How does a small helical protein grip a stretch of β-sheet where greasy side chains lie among long, flexible, charged ones? It has to cover the former without cutting the latter off from water or a polar partner. That was the problem posed by a single-stranded DNA-binding protein from Rhodocyclales.

The target: MSAVQPIPSQSPQTTIKPGQVLVVGRCVSAKRQGQLYVHLIVMPAPDPYSSPATVEVLAKTRQADSEQDVRLLCRLGGYRRSYKSVDRETGEVRNVQTADNKLFLLED

The starting 80-residue minibinder: GEEEIRDIHENARNIISMAEFFIDVARDNGATGFERRLKSLVAIFQALTKSDAEDLGERMGRAVDAFREVPDAMLTDPNQ

Predicted starting complex, target first:
């Protein structure tokens, strides 16, 4: 019954803030790698014409075991970097831009 | 131009935000070497956000390369 609205947080619509990604899928690997836990999550394809994506989620603690379904709210961090690429045949130098992205679990 | 400088400043701020996550991780694990390196890099990126020098792009590139090495090392070597 929506006639009484005591607090906005009870809205039926969950809003994902800019820069956040809700990762829903199946954990295929969750391992400590150095200082962090790295989770590999296979997300279902969004439609029949797309392939499932696999993403890494970095967290301070283990979030799942292999074969568990997960729902993880993450922050997408990222930055641009450039490197030089040289055409071996012509010696032509190109400045190539790329992005380094990481998904970080939002704790709490 | 001015747009390029603004883009570099935004990129530096993005890196600072990522670095803060890794600083917290290093602190939580007692990895004081990684923590110091990351804090030093944050100071470099902070200075880059205040600069409009002609060599800003080159300085940014070198700083980005140095930053890239630390998260990679933290994912492979827990002993700093």
């Amino acid at each position: 019954m929506s006639a009484v609205q005591p607090i906005p947080s009870q809205s039926p619509q969950t809003t994902i803030k800019p820069g956040q990604v809700l990762v829903v899928g199946r954990c295929v690997s969750a391992k400590r790698q150095g200082q962090l836990y790295v989770h590999l999550i296979v997300m279902p394809a969004p439609d029949p014409y797309s392939s499932p994506a696999t993403v890494e989620v970095l967290a301070k603690t283990r979030q799942a075991d292999s074969e568990q379904d997960v729902r993880l709210l993450c922050r997408l961090g990222g930055y641009r970097r450039s490197y030089k690429s040289v055409d071996r045949e012509t010696g032509e130098v190109r400045n190539v831009q790329t992005a380094d992205n990481k998904l970080f679990l939002l704790e709490d | 131009g001015e747009e390029e400088i603004r883009d570099i400043h935004e990129n530096a701020r993005n890196i600072i935000s990522m670095a803060e996550f890794f600083i917290d991780v290093a602190r939580d694990n007692g990895a004081t070497g990684f923590e110091r390196r990351l804090k030093s890099l944050v100071a470099i990126f902070q200075a880059l956000t205040k600069s409009d020098a002609e060599d800003l792009g080159e300085r940014m590139g070198r700083a980005v390369d140095a930053f890239r090495e630390v998260p990679d090392a933290m994912l492979t070597d827990p002993n700093q």

All structures and outcomes here were predicted by computation, and none was checked in the laboratory.

The binder began with helices 1 and 3 against the target. Each trial edited the reference, the best design up to that point, which was replaced only when a variant ranked better.

## Trial 1: N11S

In helix 1, N11 lay against target R80 and hydrogen-bonded to its backbone. N11S ranked far worse, with no reliable bound structure. Serine may have been too short to reach that backbone.

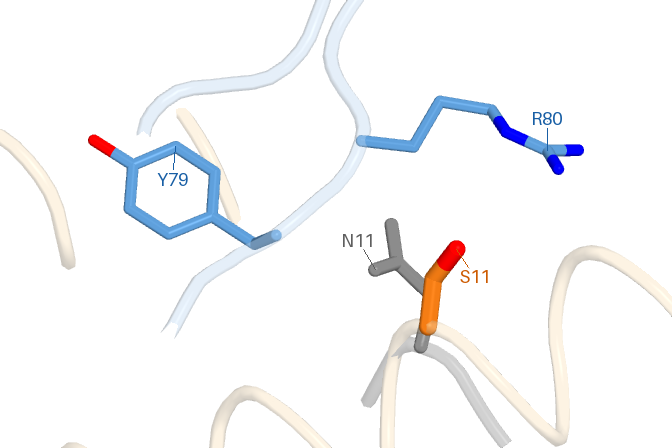
N11S near target Y79 and R80, with the old side chain gray, the new one orange and target residues blue. Dashes in these pictures mark polar contacts in a single prediction; the text goes by what most predictions agree on, which may be fewer bonds.

## Trial 2: F21Y and F22E

Both helix 1 phenylalanines touched target L36 and F104, and F22 also met target K102. The calculation strongly disfavored the pair and could not place the binder convincingly. Burying a charge was a plausible cost, though the tyrosine could also have contributed.

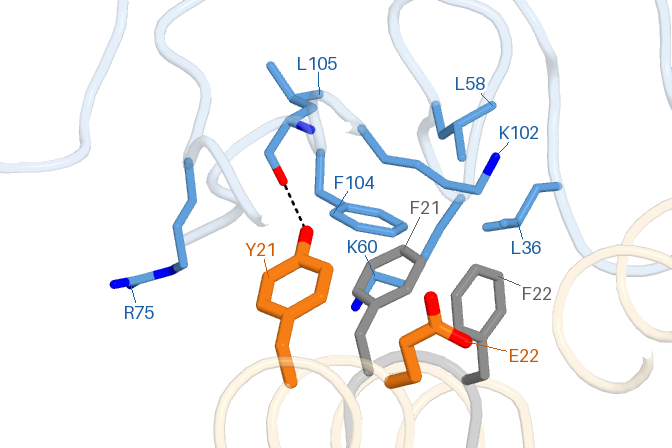
F21Y and F22E beside target L36, K102 and F104.

## Trial 3: M18L

From helix 1, M18 reached target G77, G78, Y79, K102 and F104. Leucine ranked worse, leaving the binding geometry uncertain. A flexible, unbranched chain probably fitted over the glycines more easily than a branched one.

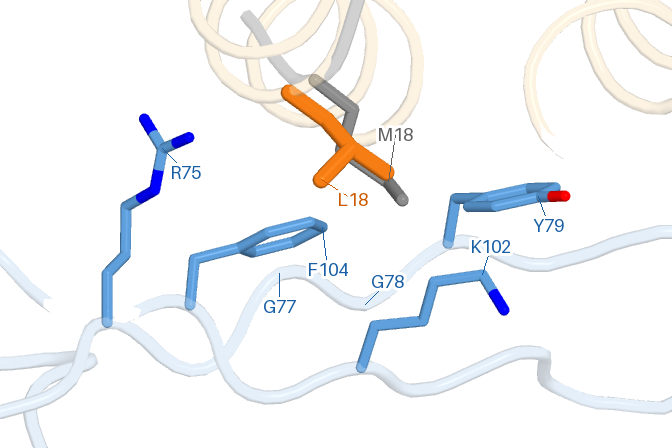
M18L among target G77, G78, Y79, K102 and F104.

## Trial 4: N11W

N11W put a large ring where the binder's amide had bonded to the backbone of target R80. This was heavily disfavored, and no dependable complex emerged. Together with serine, it suggested a need for both the size and the polar group of asparagine.

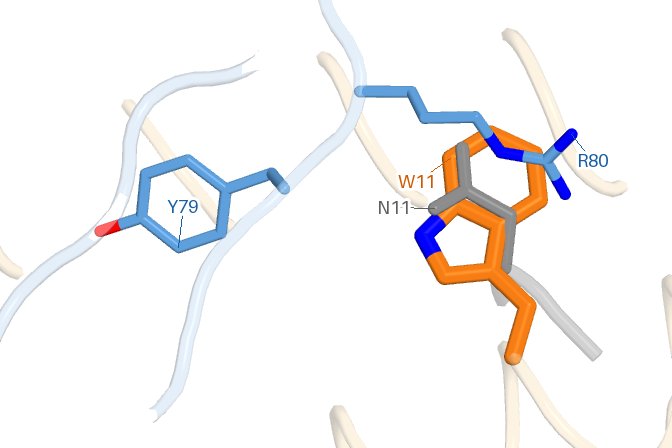
N11W near target Y79 and R80.

## Trial 5: V64F

Over on helix 3, V64 rested against target Y79 and R81. With phenylalanine there, the design ranked far worse and lacked a clear placement. The ring may have been too bulky for the space.

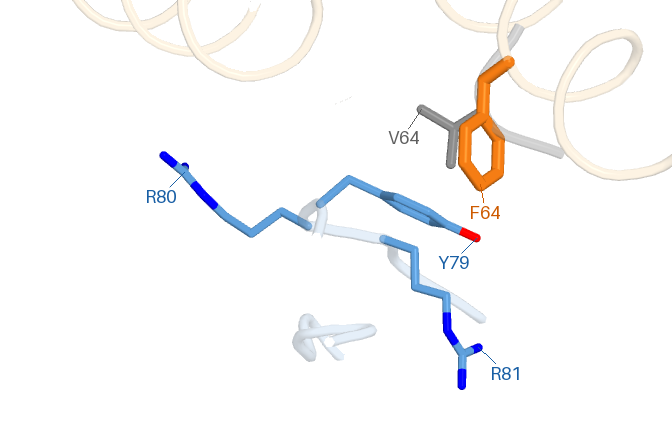
V64F beside target Y79, R80 and R81.

## Trial 6: F21I and M74W

Binder F21 covered target L36 and F104, while M74, in helix 3, touched target Q35 and paired with it backbone to backbone. The double edit ranked far worse, with no trustworthy arrangement. Either losing one ring or accommodating another could have been responsible.

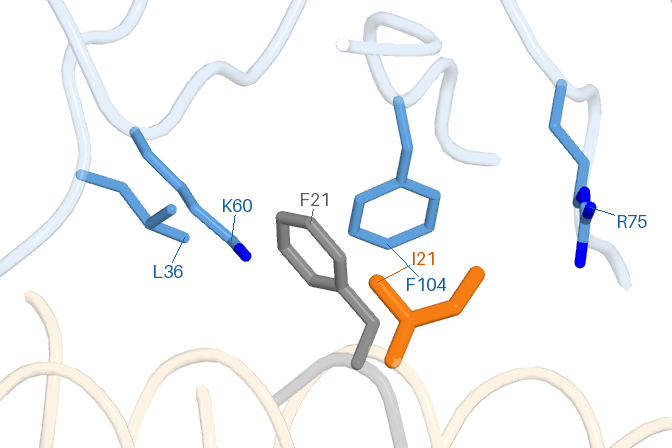
F21I near target L36, K60, R75 and F104.

## Trial 7: G1S and N14G

The binder's first residue had no lasting target contact, and N14, in helix 1, only grazed target G78. The ranking was essentially unchanged, so neither edit was kept. S1 stayed free and G14 still grazed the same glycine, suggesting that this asparagine contributed little.

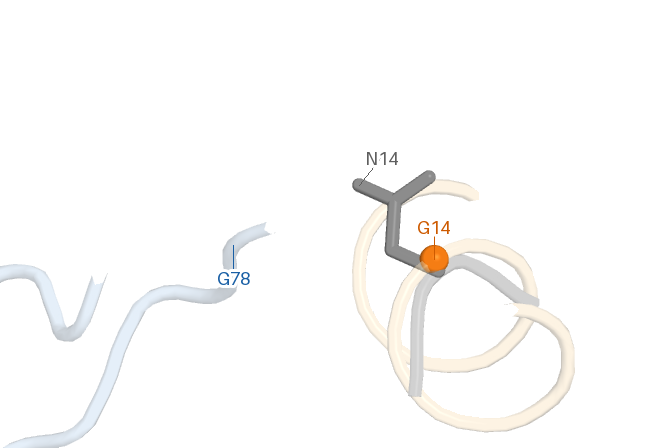
N14G beside target G78.

## Trial 8: F22L

F22L exchanged the ring against target L36, K102 and F104 for a smaller hydrocarbon. The result was about level, and the reference stood. Leucine merely brushed target L36 and F104, but changes elsewhere, including a new hydrogen bond from binder S17 to target R75, may have compensated.

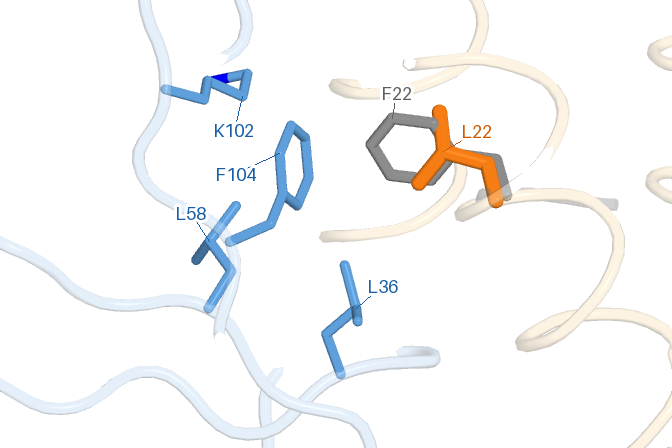
F22L among target L36, L58, K102 and F104.

## Trial 9: L75A

In helix 3, L75 leaned on target L36 and made a backbone hydrogen bond to target G34. L75A was favored by the calculation and became the reference.

Alanine kept only the backbone bond. Binder F21 shifted from target L36 to L58 and A59, binder S17 bonded to target R75, and binder D28 lost its salt bridge to target K60. Removing the branched side chain perhaps let helix 1 settle differently.

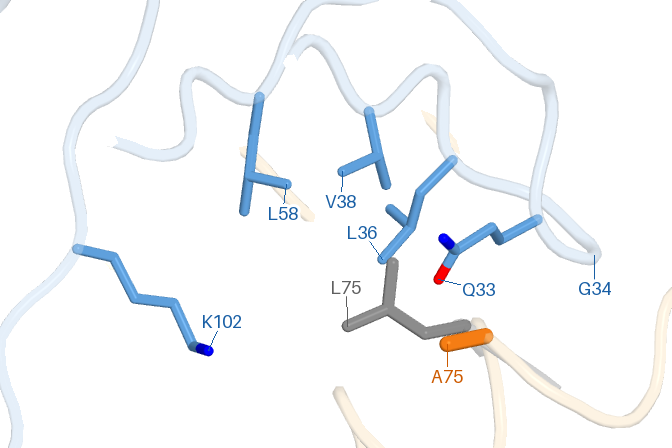
L75A near target Q33, G34 and L36.

## Trial 10: F22I

Binder F22 now contacted target L36, L58, K102 and F104. Isoleucine ranked worse, retaining just a glancing contact with L36. Since leucine had been tolerated in the earlier reference, branching next to the backbone may have mattered more than loss of the ring.

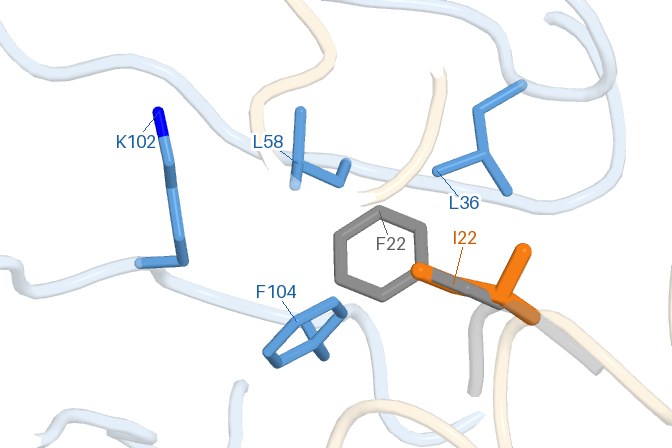
F22I among target L36, L58, K102 and F104.

## Trial 11: N11Q and F21I

Binder N11 touched target Y79 and R80, still bonding to the latter's backbone, while binder F21 spanned target L58, A59, K60 and F104. These edits were strongly disfavored and gave no credible docking. Both variants containing F21I had fared badly, but neither isolated it, and the longer amide could also have spoiled the hydrogen bond.

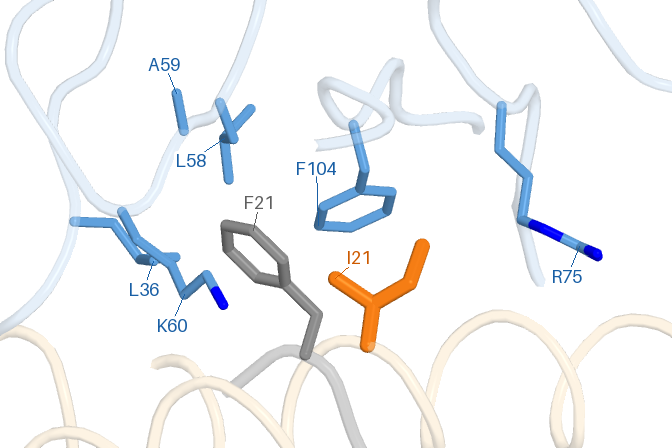
F21I beside target L58, A59, K60 and F104.

## Trial 12: A31R and F67N

The binder's loop residue A31 skimmed target Q35, and F67, in helix 3, lay against target Y79. Together the edits ranked far worse, leaving the complex poorly defined. Loss of the contact between aromatic rings was one possible cause, and the added arginine another.

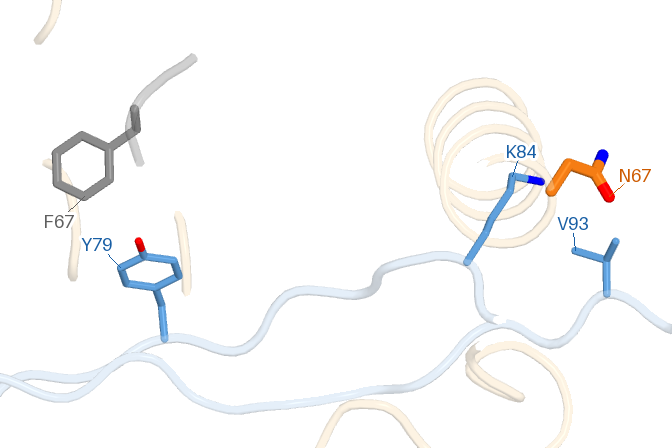
F67N, overlaid on the reference's pose, with target Y79, K84 and V93.

## Trial 13: F34Y

F34Y added a hydroxyl to the helix 2 ring that touched target Q35. The calculation disfavored it. Tyrosine kept the contact, but binder N29 lost a hydrogen bond to Q35, and binder P71 left target K102. The hydroxyl may have disturbed the fit around the glutamine.

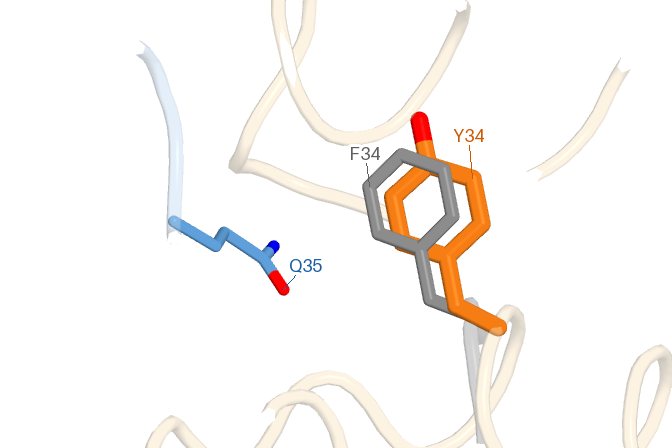
F34Y beside target Q35.

## Trial 14: P78Y

In the binder's tail, P78 sat on target G34, its backbone bonding to target Q35. Tyrosine ranked far worse. It touched both residues but lost that bond, and binder N29 lost its bond to the backbone of Q35. Extra bulk apparently could not replace those polar links.

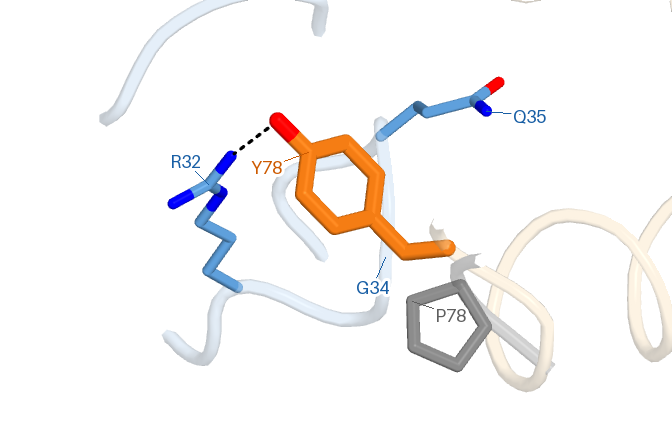
P78Y near target R32, G34 and Q35.

## Trial 15: T76S

T76, in helix 3, had no persistent contact with the target. T76S made no appreciable difference and was not retained. Serine found no partner either, so the missing methyl group probably mattered little.

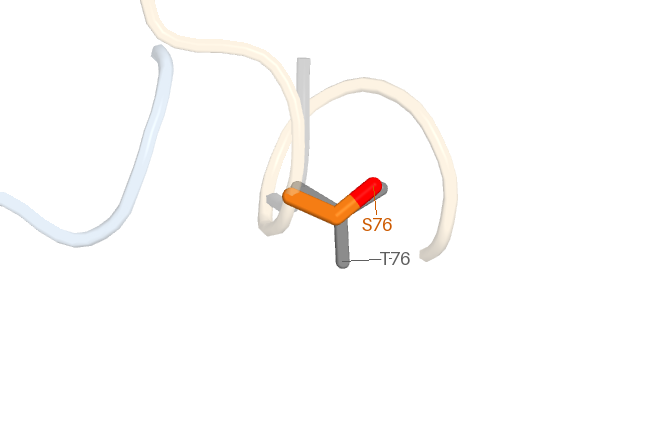
T76S, with no target residue near enough to draw.

## Trial 16: F34T

F34T replaced the binder ring against target Q35 with a small polar side chain. The design ranked worse. Threonine made no steady contact, and binder N29 again lost a hydrogen bond to Q35. Both substitutions here suggested that phenylalanine helped support that bond.

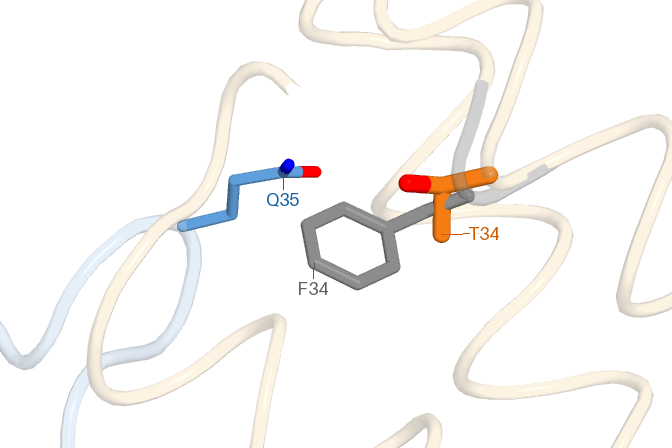
F34T beside target Q35.

## Trial 17: A75K and P78V

Binder A75 held the backbone bond to target G34, while binder P78 touched that glycine and bonded to target Q35. The calculation favored the pair, and both were carried forward.

Lysine preserved its backbone bond, lay along target Q33 and L36, and formed a salt bridge with target E56. Valine had no consistent contact. Unlike the original leucine, a slender lysine could offer both packing and a complementary charge. That was a plausible explanation, although neither edit was tried alone.

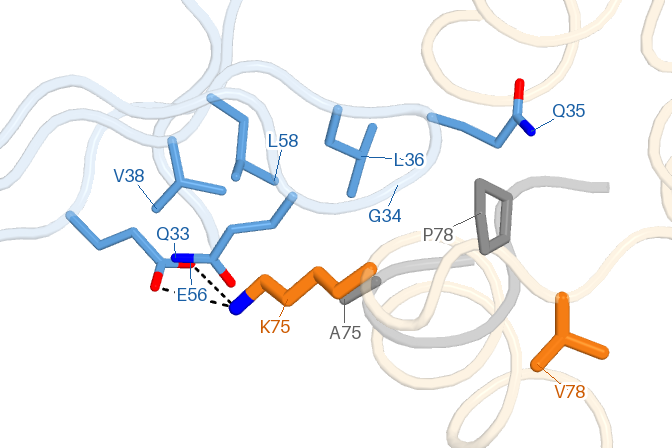
A75K and P78V near target Q33, G34, Q35, L36 and E56.

## Trial 18: F21W

F21W enlarged the binder ring lying over target L58, A59, K60 and F104. It ranked better and became the reference. Tryptophan kept those partners and added target L36, which binder V25 released. The broader ring probably covered this nonpolar patch more completely.

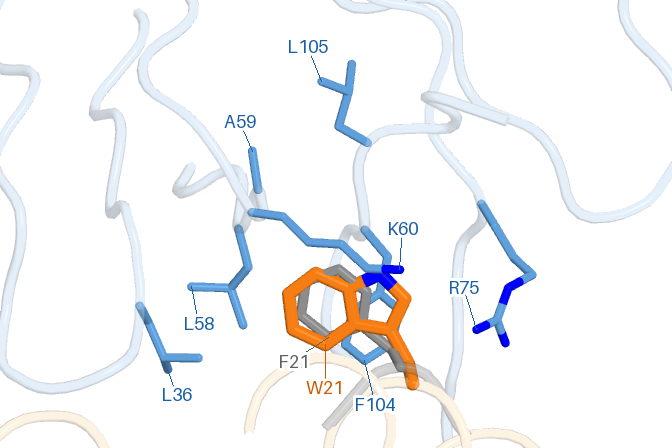
F21W among target L36, L58, A59, K60 and F104.

## What the target wanted

The best design combined L75K (by way of alanine), P78V and F21W. It ranked far better than the start, with a confidently predicted interface in which binder V78 now touched target G34.

Its sequence: GEEEIRDIHENARNIISMAEWFIDVARDNGATGFERRLKSLVAIFQALTKSDAEDLGERMGRAVDAFREVPDAMKTDVNQ

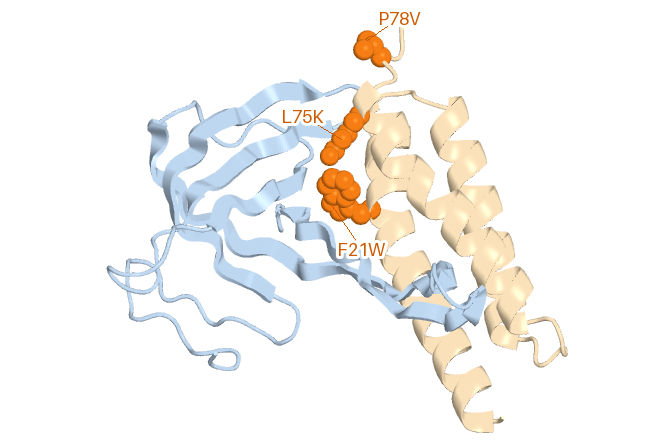
The final complex, with the target pale blue, the binder pale orange and side chains that differ from the start as orange spheres.

Along binder helix 1, the predictions favored asparagine at 11 for the backbone of target R80, flexible methionine at 18 over target G77 and G78, and a broad aromatic at 21 on the patch around target L36, L58 and F104. Beside it, binder position 22 suited phenylalanine, with leucine tolerated in the starting design.

Along helix 3, they favored compact valine at 64 against target Y79, where binder F67 also remained. Lysine at binder position 75, reaching target E56, was favored together with valine at 78. Target G34 and Q35 called for hydrogen bonds, supplied by the binder's backbone and N29, with binder F34 alongside.

The predictions argued against resizing binder N11, branching at 18, isoleucine at 22, a large ring at 64, tyrosine at 78, and tyrosine or threonine at 34. On the whole, they favored covering the exposed nonpolar patch and pairing a nearby charge while preserving the hydrogen bonds to the target's backbone.